# A nanobody against a DUF1902 domain-containing protein

The binder covers a surface formed by a short strand, its flanking loops and a neighboring helix, where acidic side chains border a hydrophobic patch. The target is a DUF1902 domain-containing protein from Hyphomicrobiales, and the sequence may be just one domain of it. All structures and effects on binding described here come from computation, not experiment.

Target: MVIPGGHIAPMPFTVTVCHDEEEGVWFVHSSDLPGLNVEATTLDALIEVITDVVPDLVATNIPDRNGLGPMISVCVQHVVNTPRADAA

Starting nanobody: QVQLQQSGGGLVQAGGSLRLSCAASGRTSSIKQVGWFRQAPGKEREFVGGISLSLDAITYADSVRGRFTISRDDAKATVYLQMNSLKPEDTAVYYCATGSDPRFSKRVSSQDIWGQGTQVTVSS

Co-folded model of the target and the binder:
Amino acid sequence: MVIPGGHIAPMPFTVTVCHDEEEGVWFVHSSDLPGLNVEATTLDALIEVITDVVPDLVATNIPDRNGLGPMISVCVQHVVNTPRADAA
Amino acid sequence: QVQLQQSGGGLVQAGGSLRLSCAASGRTSSIKQVGWFRQAPGKEREFVGGISLSLDAITYADSVRGRFTISRDDAKATVYLQMNSLKPEDTAVYYCATGSDPRFSKRVSSQDIWGQGTQVTVSS
């Protein structure tokens, strides 16, 4: 699969985000990139902050970073649970 | 220009709490983010956490996640660092710093404005 711009993306870091309904914030629940502890009031703001801090975290926390190439890719995911229409 | 005035440090027993304040004066509308840093004797300065005022977003270092909370009071142009469950290894001089770049940054630049520092000492 070709990413826009004609390049194949490297395997991304995966970041799972959740929404705390009581506090009204989005936050990083888990990440395979160490040190990523971020929260924000909107998902868009959370993603923007993630993109801002990730280069520093890679430089600090990933010892074999030379194998990553010039771009850092991050996959941000959120699990939604929805009931099945045919559930009893 | 912008000046940062810190307050709230001191001596506390392990397991205790302190709240640090970072009050801004001057051209405070130019402040886009505030970062908290600390430096223990003989160690390099380390990032503790930061808040983007424009994005309403907060980040924390691993060492303080779950124990420290950053908040703001815009009417007072003040950012707070609430420190709970304090440990002896939290002993350091704490600094707040600000810059006009809206992006979060752990890096310090010559354009950053720093508070004067406040000592936090956690006894076991």

Numbering runs sequentially along each chain and follows no antibody scheme. Swaps are always in the binder, and each variant is built on and compared with the incumbent, the best design so far. At the start, the binder's CDR2 runs along the target's strand around E39, while CDR3 meets the target's helix at V49, D52, V53 and D56.

## Variant 1: F104→M/R107→M

Introduced into the binder, F104→M/R107→M gives a predicted affinity that is greatly improved. In CDR3, M104 keeps the phenylalanine's contacts with target V49 and V53 and adds a backbone hydrogen bond to target D52, which binder S105 now also engages. M107 gives up the arginine's salt bridge to target D56 and finds no lasting partner. The loop may sit better against the helix, though neither swap can be credited alone. Both carry forward.

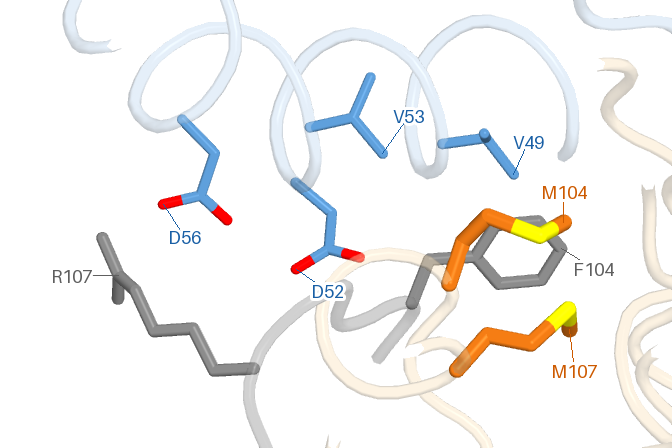
F104→M/R107→M near target V49, D52, V53 and D56, with old side chains gray, new ones orange and target residues blue. Each close-up shows one of several predicted models, with close polar atoms joined by dashes; the text goes by what most predictions agree on, which may be fewer bonds.

## Variant 2: T59→Q/M104→F

If T59→Q/M104→F goes ahead, the incumbent is predicted to be outperformed. The restored F104 keeps the backbone bond to target D52 and spans target V38, V49 and V53, a valine patch that plausibly suits a broad ring. In CDR2, Q59 loses the threonine's hydrogen bond to the target's N37 backbone and only grazes the surface. This variant becomes the incumbent.

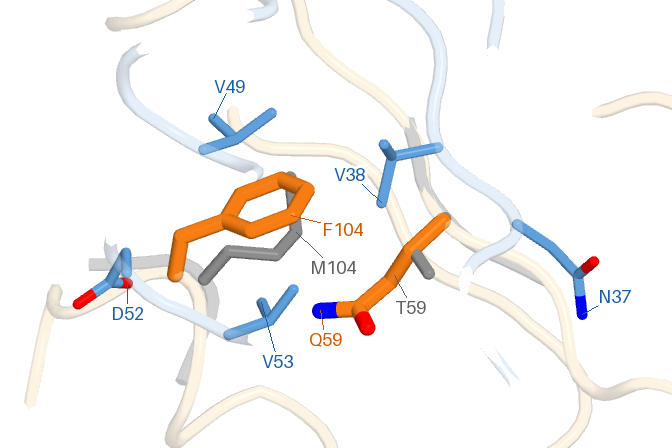
T59→Q/M104→F with target N37, V38, V49, D52 and V53.

## Variant 3: D56→R/S105→R

Once D56→R/S105→R is adopted, the binder is expected to bind far more loosely. Binder D56, in CDR2, hydrogen-bonds to target T41, whereas arginine hardly reaches it. R105 leaves target D52 and V53 for G35 and L57, and binder F104 loses its hold on target V49 and D52. Positive charge might seem to suit an acidic target, but these long side chains appear to disturb both loops.

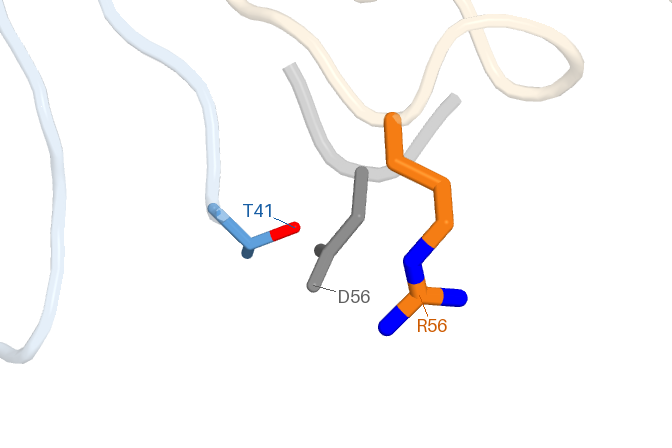
D56→R beside target T41.

## Variant 4: D56→E/F104→L

Assuming the binder acquires D56→E/F104→L, the modelled complex is less stable. E56 preserves the aspartate's contacts with target T41. L104 still touches target V49 but no longer V38 or V53, so poorer coverage of the valines is the likelier cause.

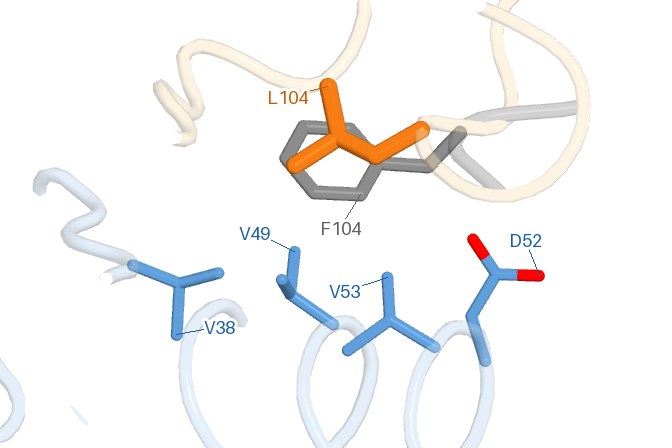
F104→L with target V38, V49, D52 and V53.

## Variant 5: L55→F/S105→L

L55→F/S105→L is predicted to be strongly unfavorable for binding. In CDR2, F55 retains the leucine's contact with target E48 and extends to D52, but neighboring binder D56 loses its backbone pairing with target T41. L105, which has no hydroxyl, lets go of the target D52 and V53 that serine touched.

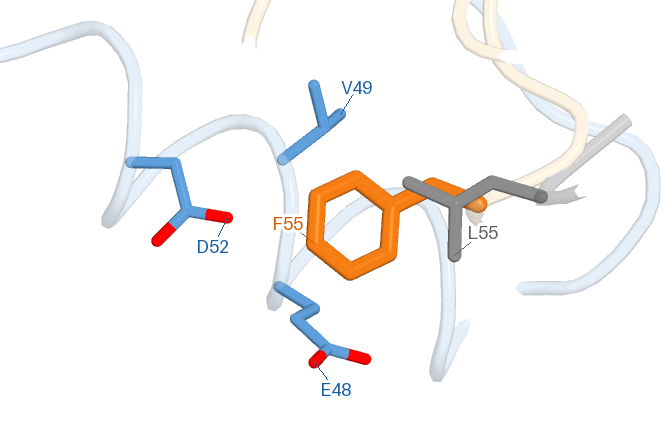
L55→F with target E48, V49 and D52.

## Variant 6: I58→L/S105→Y

With I58→L/S105→Y, predicted affinity is compromised. L58 pairs with the target's E39 backbone just as isoleucine does. Y105 hydrogen-bonds to target D52 and D56, yet binder F104 loses target V49, V53 and its bond to D52. The tyrosine may be gaining contacts at its neighbor's expense.

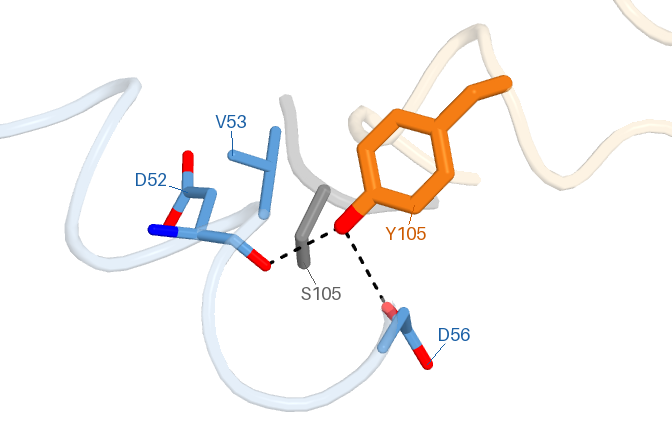
S105→Y with target D52, V53 and D56, the old binder laid onto the new pose.

## Variant 7: I58→M/S105→H

If I58→M/S105→H goes ahead, the incumbent is expected to remain the better binder. M58 keeps the pairing with target E39. H105 still hydrogen-bonds to target D52 but trades the serine's contact with V53 for one with target D56. These modest shifts do not clearly explain the loss.

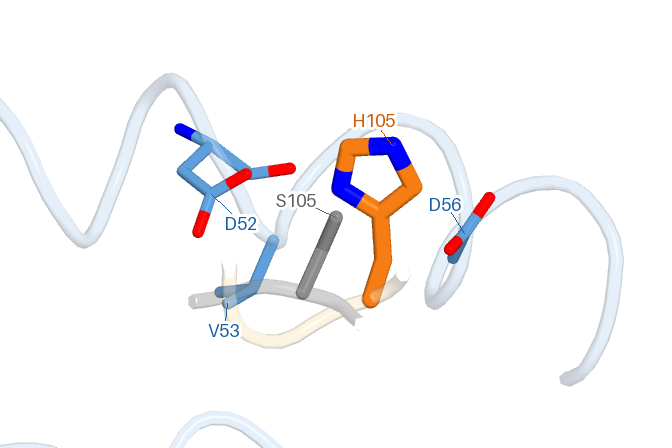
S105→H with target D52, V53 and D56.

## Variant 8: L55→P/A57→T

Once L55→P/A57→T is adopted, modelled binding is much looser. Both CDR2 residues keep their old partners and gain target A45, and T57 also reaches target V49. However, binder D56 loses a hydrogen bond to target T41, and binder F104 releases target V49 and D52. A rigid proline and a branched threonine may crowd the place where the two loops meet.

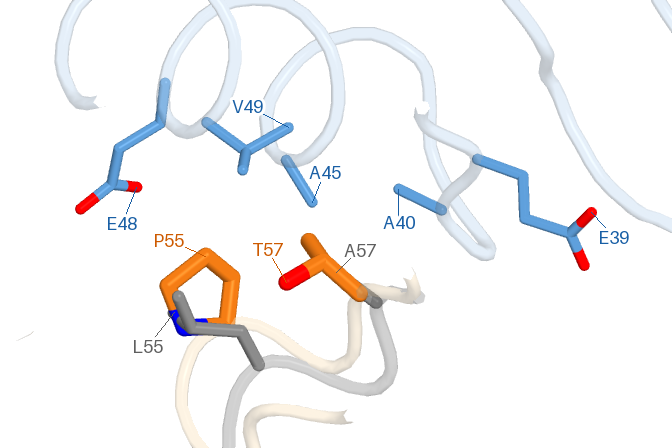
L55→P/A57→T with target E39, A40, A45, E48 and V49.

## Variant 9: K106→I

Assuming the binder acquires K106→I, the complex is computed to be more stable. The CDR3 lysine only brushes target D56, despite their opposite charges. Isoleucine rests against target D56 and L57, and its backbone hydrogen-bonds to that aspartate. Binder L55 and A57 also gain target V49, although a few other contacts lapse. A compact hydrophobic side chain seems to suit the surface beside target L57, and the swap carries forward.

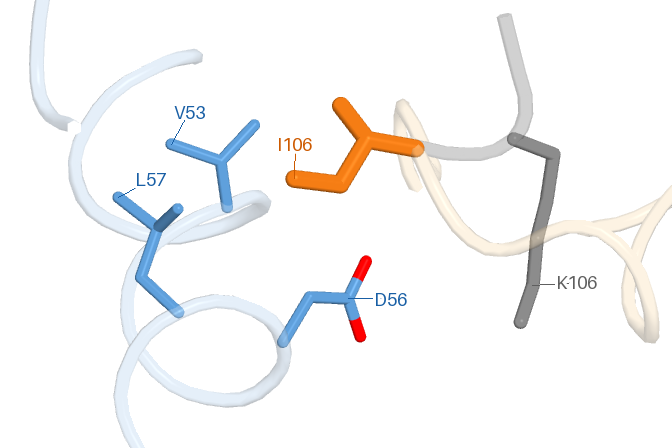
K106→I with target V53, D56 and L57.

## Variant 10: Q59→T/D101→S

Q59→T/D101→S is predicted to be roughly neutral for binding. In the current incumbent, Q59 hydrogen-bonds to the target backbone at G35 and N37. Threonine keeps the N37 bond and a contact with target V38, which is apparently enough. CDR3 position 101 stays clear of the target with either residue. The incumbent is retained.

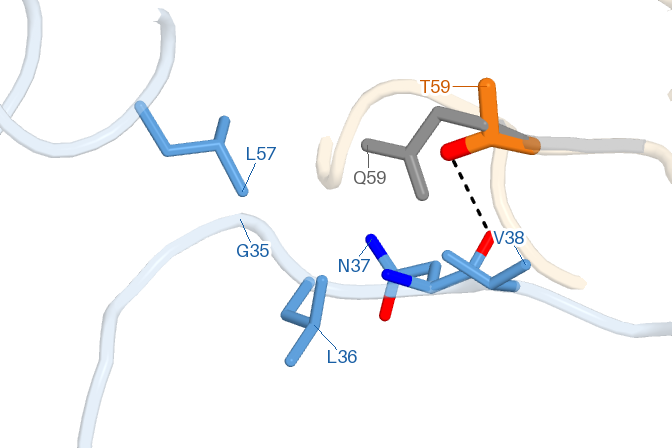
Q59→T with target G35, L36, N37, V38 and L57.

## Variant 11: S105→Y/I106→P

Introduced into the binder, S105→Y/I106→P sharply lowers predicted affinity. Y105 loses the hydrogen bond that serine now makes to target D56. Proline has no backbone NH to offer that aspartate and also abandons target L57. Further away, binder Q59 detaches from target G35 and N37.

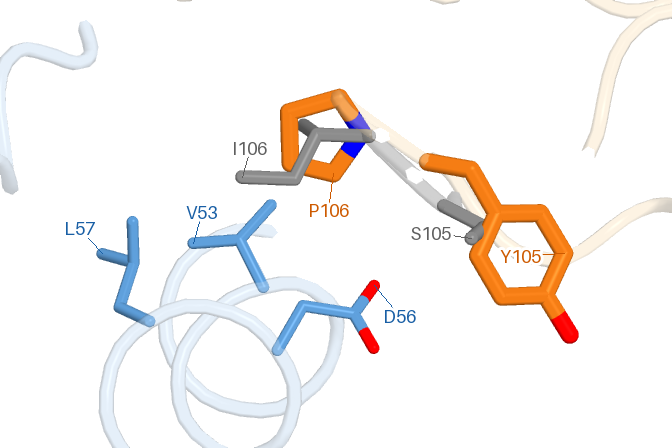
S105→Y/I106→P with target V53, D56 and L57.

## Variant 12: L55→F/R103→L

If L55→F/R103→L goes ahead, the incumbent stays far ahead in predicted binding. F55 slips off target E48 and V49. In CDR3, R103 forms a salt bridge with target D56 and a hydrogen bond to the target's D52 backbone, while leucine can only lean on D52. Either loss could account for the drop.

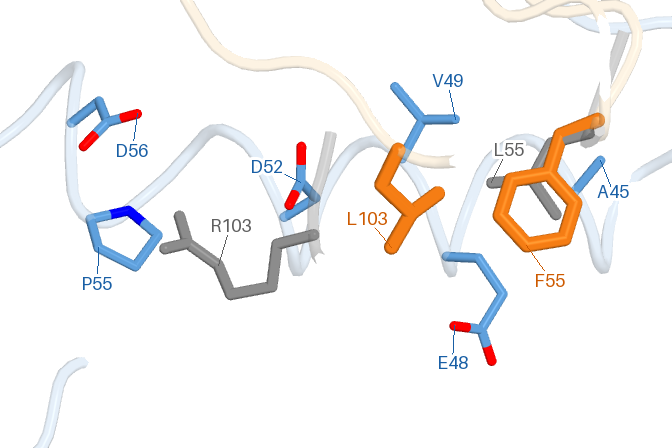
L55→F/R103→L with target A45, E48, V49, D52, P55 and D56.

## Variant 13: I58→H/F104→G

Once I58→H/F104→G is adopted, the binder is predicted to bind much more weakly. H58 maintains the backbone pairing with target E39, but glycine leaves target V49 and V53 without the ring. Binder M107 moves onto target V53 and L57, evidently without making up for it.

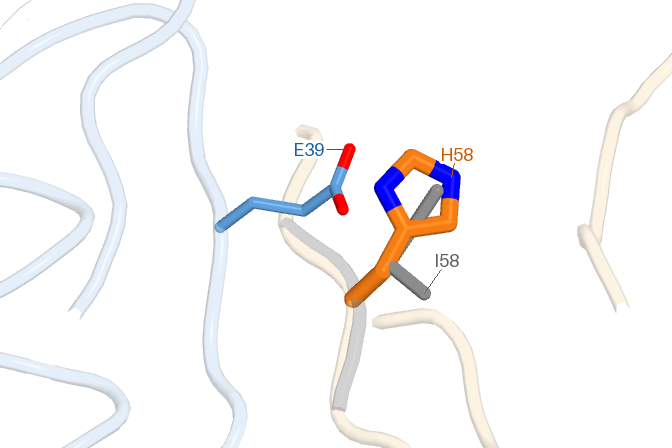
I58→H beside target E39.

## Variant 14: I106→Q

Assuming the binder acquires I106→Q, the predicted complex is less stable. Glutamine holds neither target D56 nor L57, and binder L55 and A57 lose target V49 again. This single swap largely undoes variant 9, supporting a preference for a hydrophobic side chain over a long polar one.

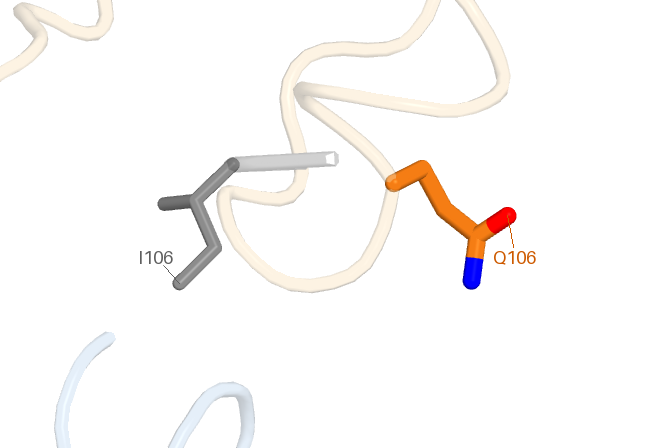
I106→Q, with the old binder laid onto the new pose and no target residue close enough to draw.

## Variant 15: D56→L/S105→L

D56→L/S105→L is computed to be highly unfavorable for binding. The leucines remove the hydrogen bonds from binder D56 to target T41 and from binder S105 to target D56, and neither settles elsewhere. Binder F104 and I106 also lose their backbone bonds to the helix. Unlike position 106, these sites appear poorly suited to hydrophobic residues.

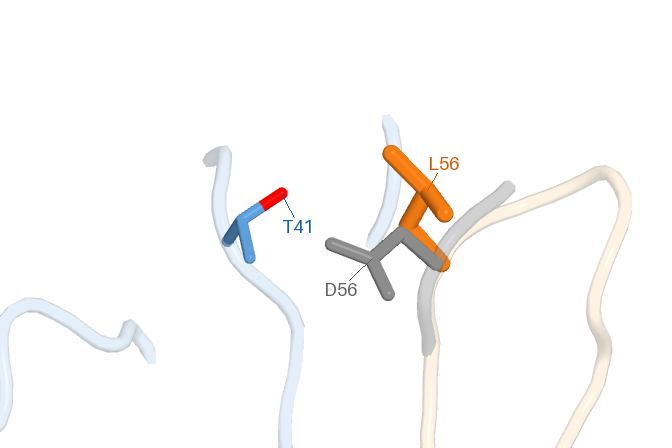
D56→L beside target T41.

## Variant 16: Q59→E

Introduced into the binder, Q59→E leaves predicted affinity severely compromised. Glutamate loses the hydrogen bonds to the target's G35 and N37 backbone and lies against target V38 and V53. Its shape is almost that of glutamine, so the likely problem is chemical: it cannot donate a hydrogen bond as glutamine and threonine can, and it places a charge against valines.

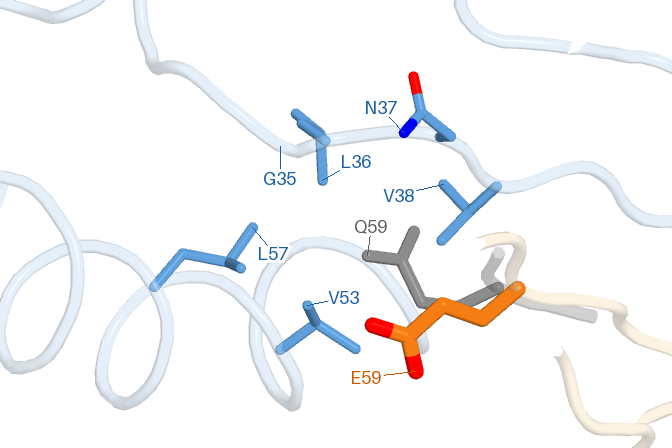
Q59→E with target G35, L36, N37, V38, V53 and L57.

## Variant 17: I58→T/F104→T

If I58→T/F104→T goes ahead, the incumbent is expected to be much the better binder. T58 preserves the pairing with target E39, while T104 loses target V49 and V53 and only skims D52. As with glycine, a small residue at 104 probably leaves the valine patch underfilled.

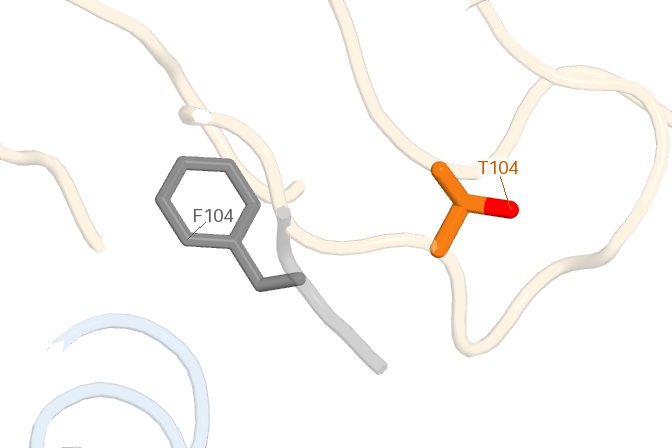
F104→T, with the old binder laid onto the new pose and no target residue close enough to draw.

## What the target wants from a binder

The best design is variant 9, which differs from the start by T59→Q/K106→I/R107→M. It is predicted to bind far better than the starting nanobody, and its interface is modelled with confidence.

Final nanobody: QVQLQQSGGGLVQAGGSLRLSCAASGRTSSIKQVGWFRQAPGKEREFVGGISLSLDAIQYADSVRGRFTISRDDAKATVYLQMNSLKPEDTAVYYCATGSDPRFSIMVSSQDIWGQGTQVTVSS

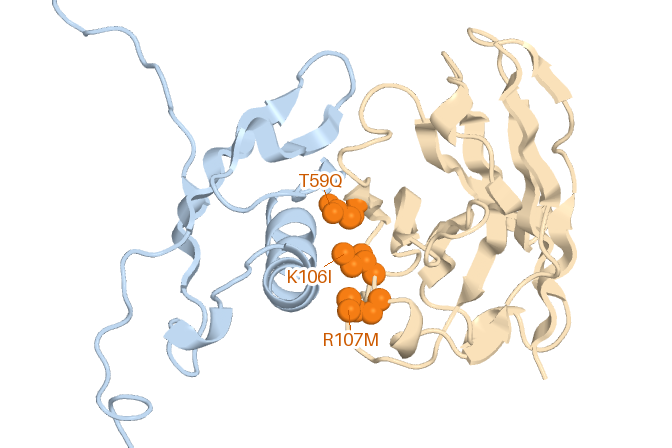
The final complex, with the target pale blue, the binder pale orange and side chains that differ from the start as orange spheres.

Along the target's strand and its flanking loops, the predictions favor hydrogen bonding. Binder I58 and framework Y60 pair with the backbone of target E39 and N37, and framework D62 and R65 also bond to N37. The pairing at binder position 58 survives every side chain tried, although none of those variants improves predicted binding. Binder position 59 favors a neutral donor, glutamine or threonine, and binder position 56 an acidic residue that bonds to target T41.

On the target's helix, the predictions favor a large hydrophobic residue at binder position 104, preferably phenylalanine, over target V49 and V53, with binder L55 and A57 also closing on V49. Isoleucine at binder position 106 suits target L57. Binder R103 and S105 supply polar partners for target D52 and D56, while methionine serves at binder position 107 without the original salt bridge.

The clearest things to avoid, each tested alone, are glutamate at binder position 59 and a long polar residue at 106. Evidence from paired swaps also argues against shrinking 104, enlarging 105, removing the charge at 103, placing arginine or leucine at 56, and putting phenylalanine or proline at 55.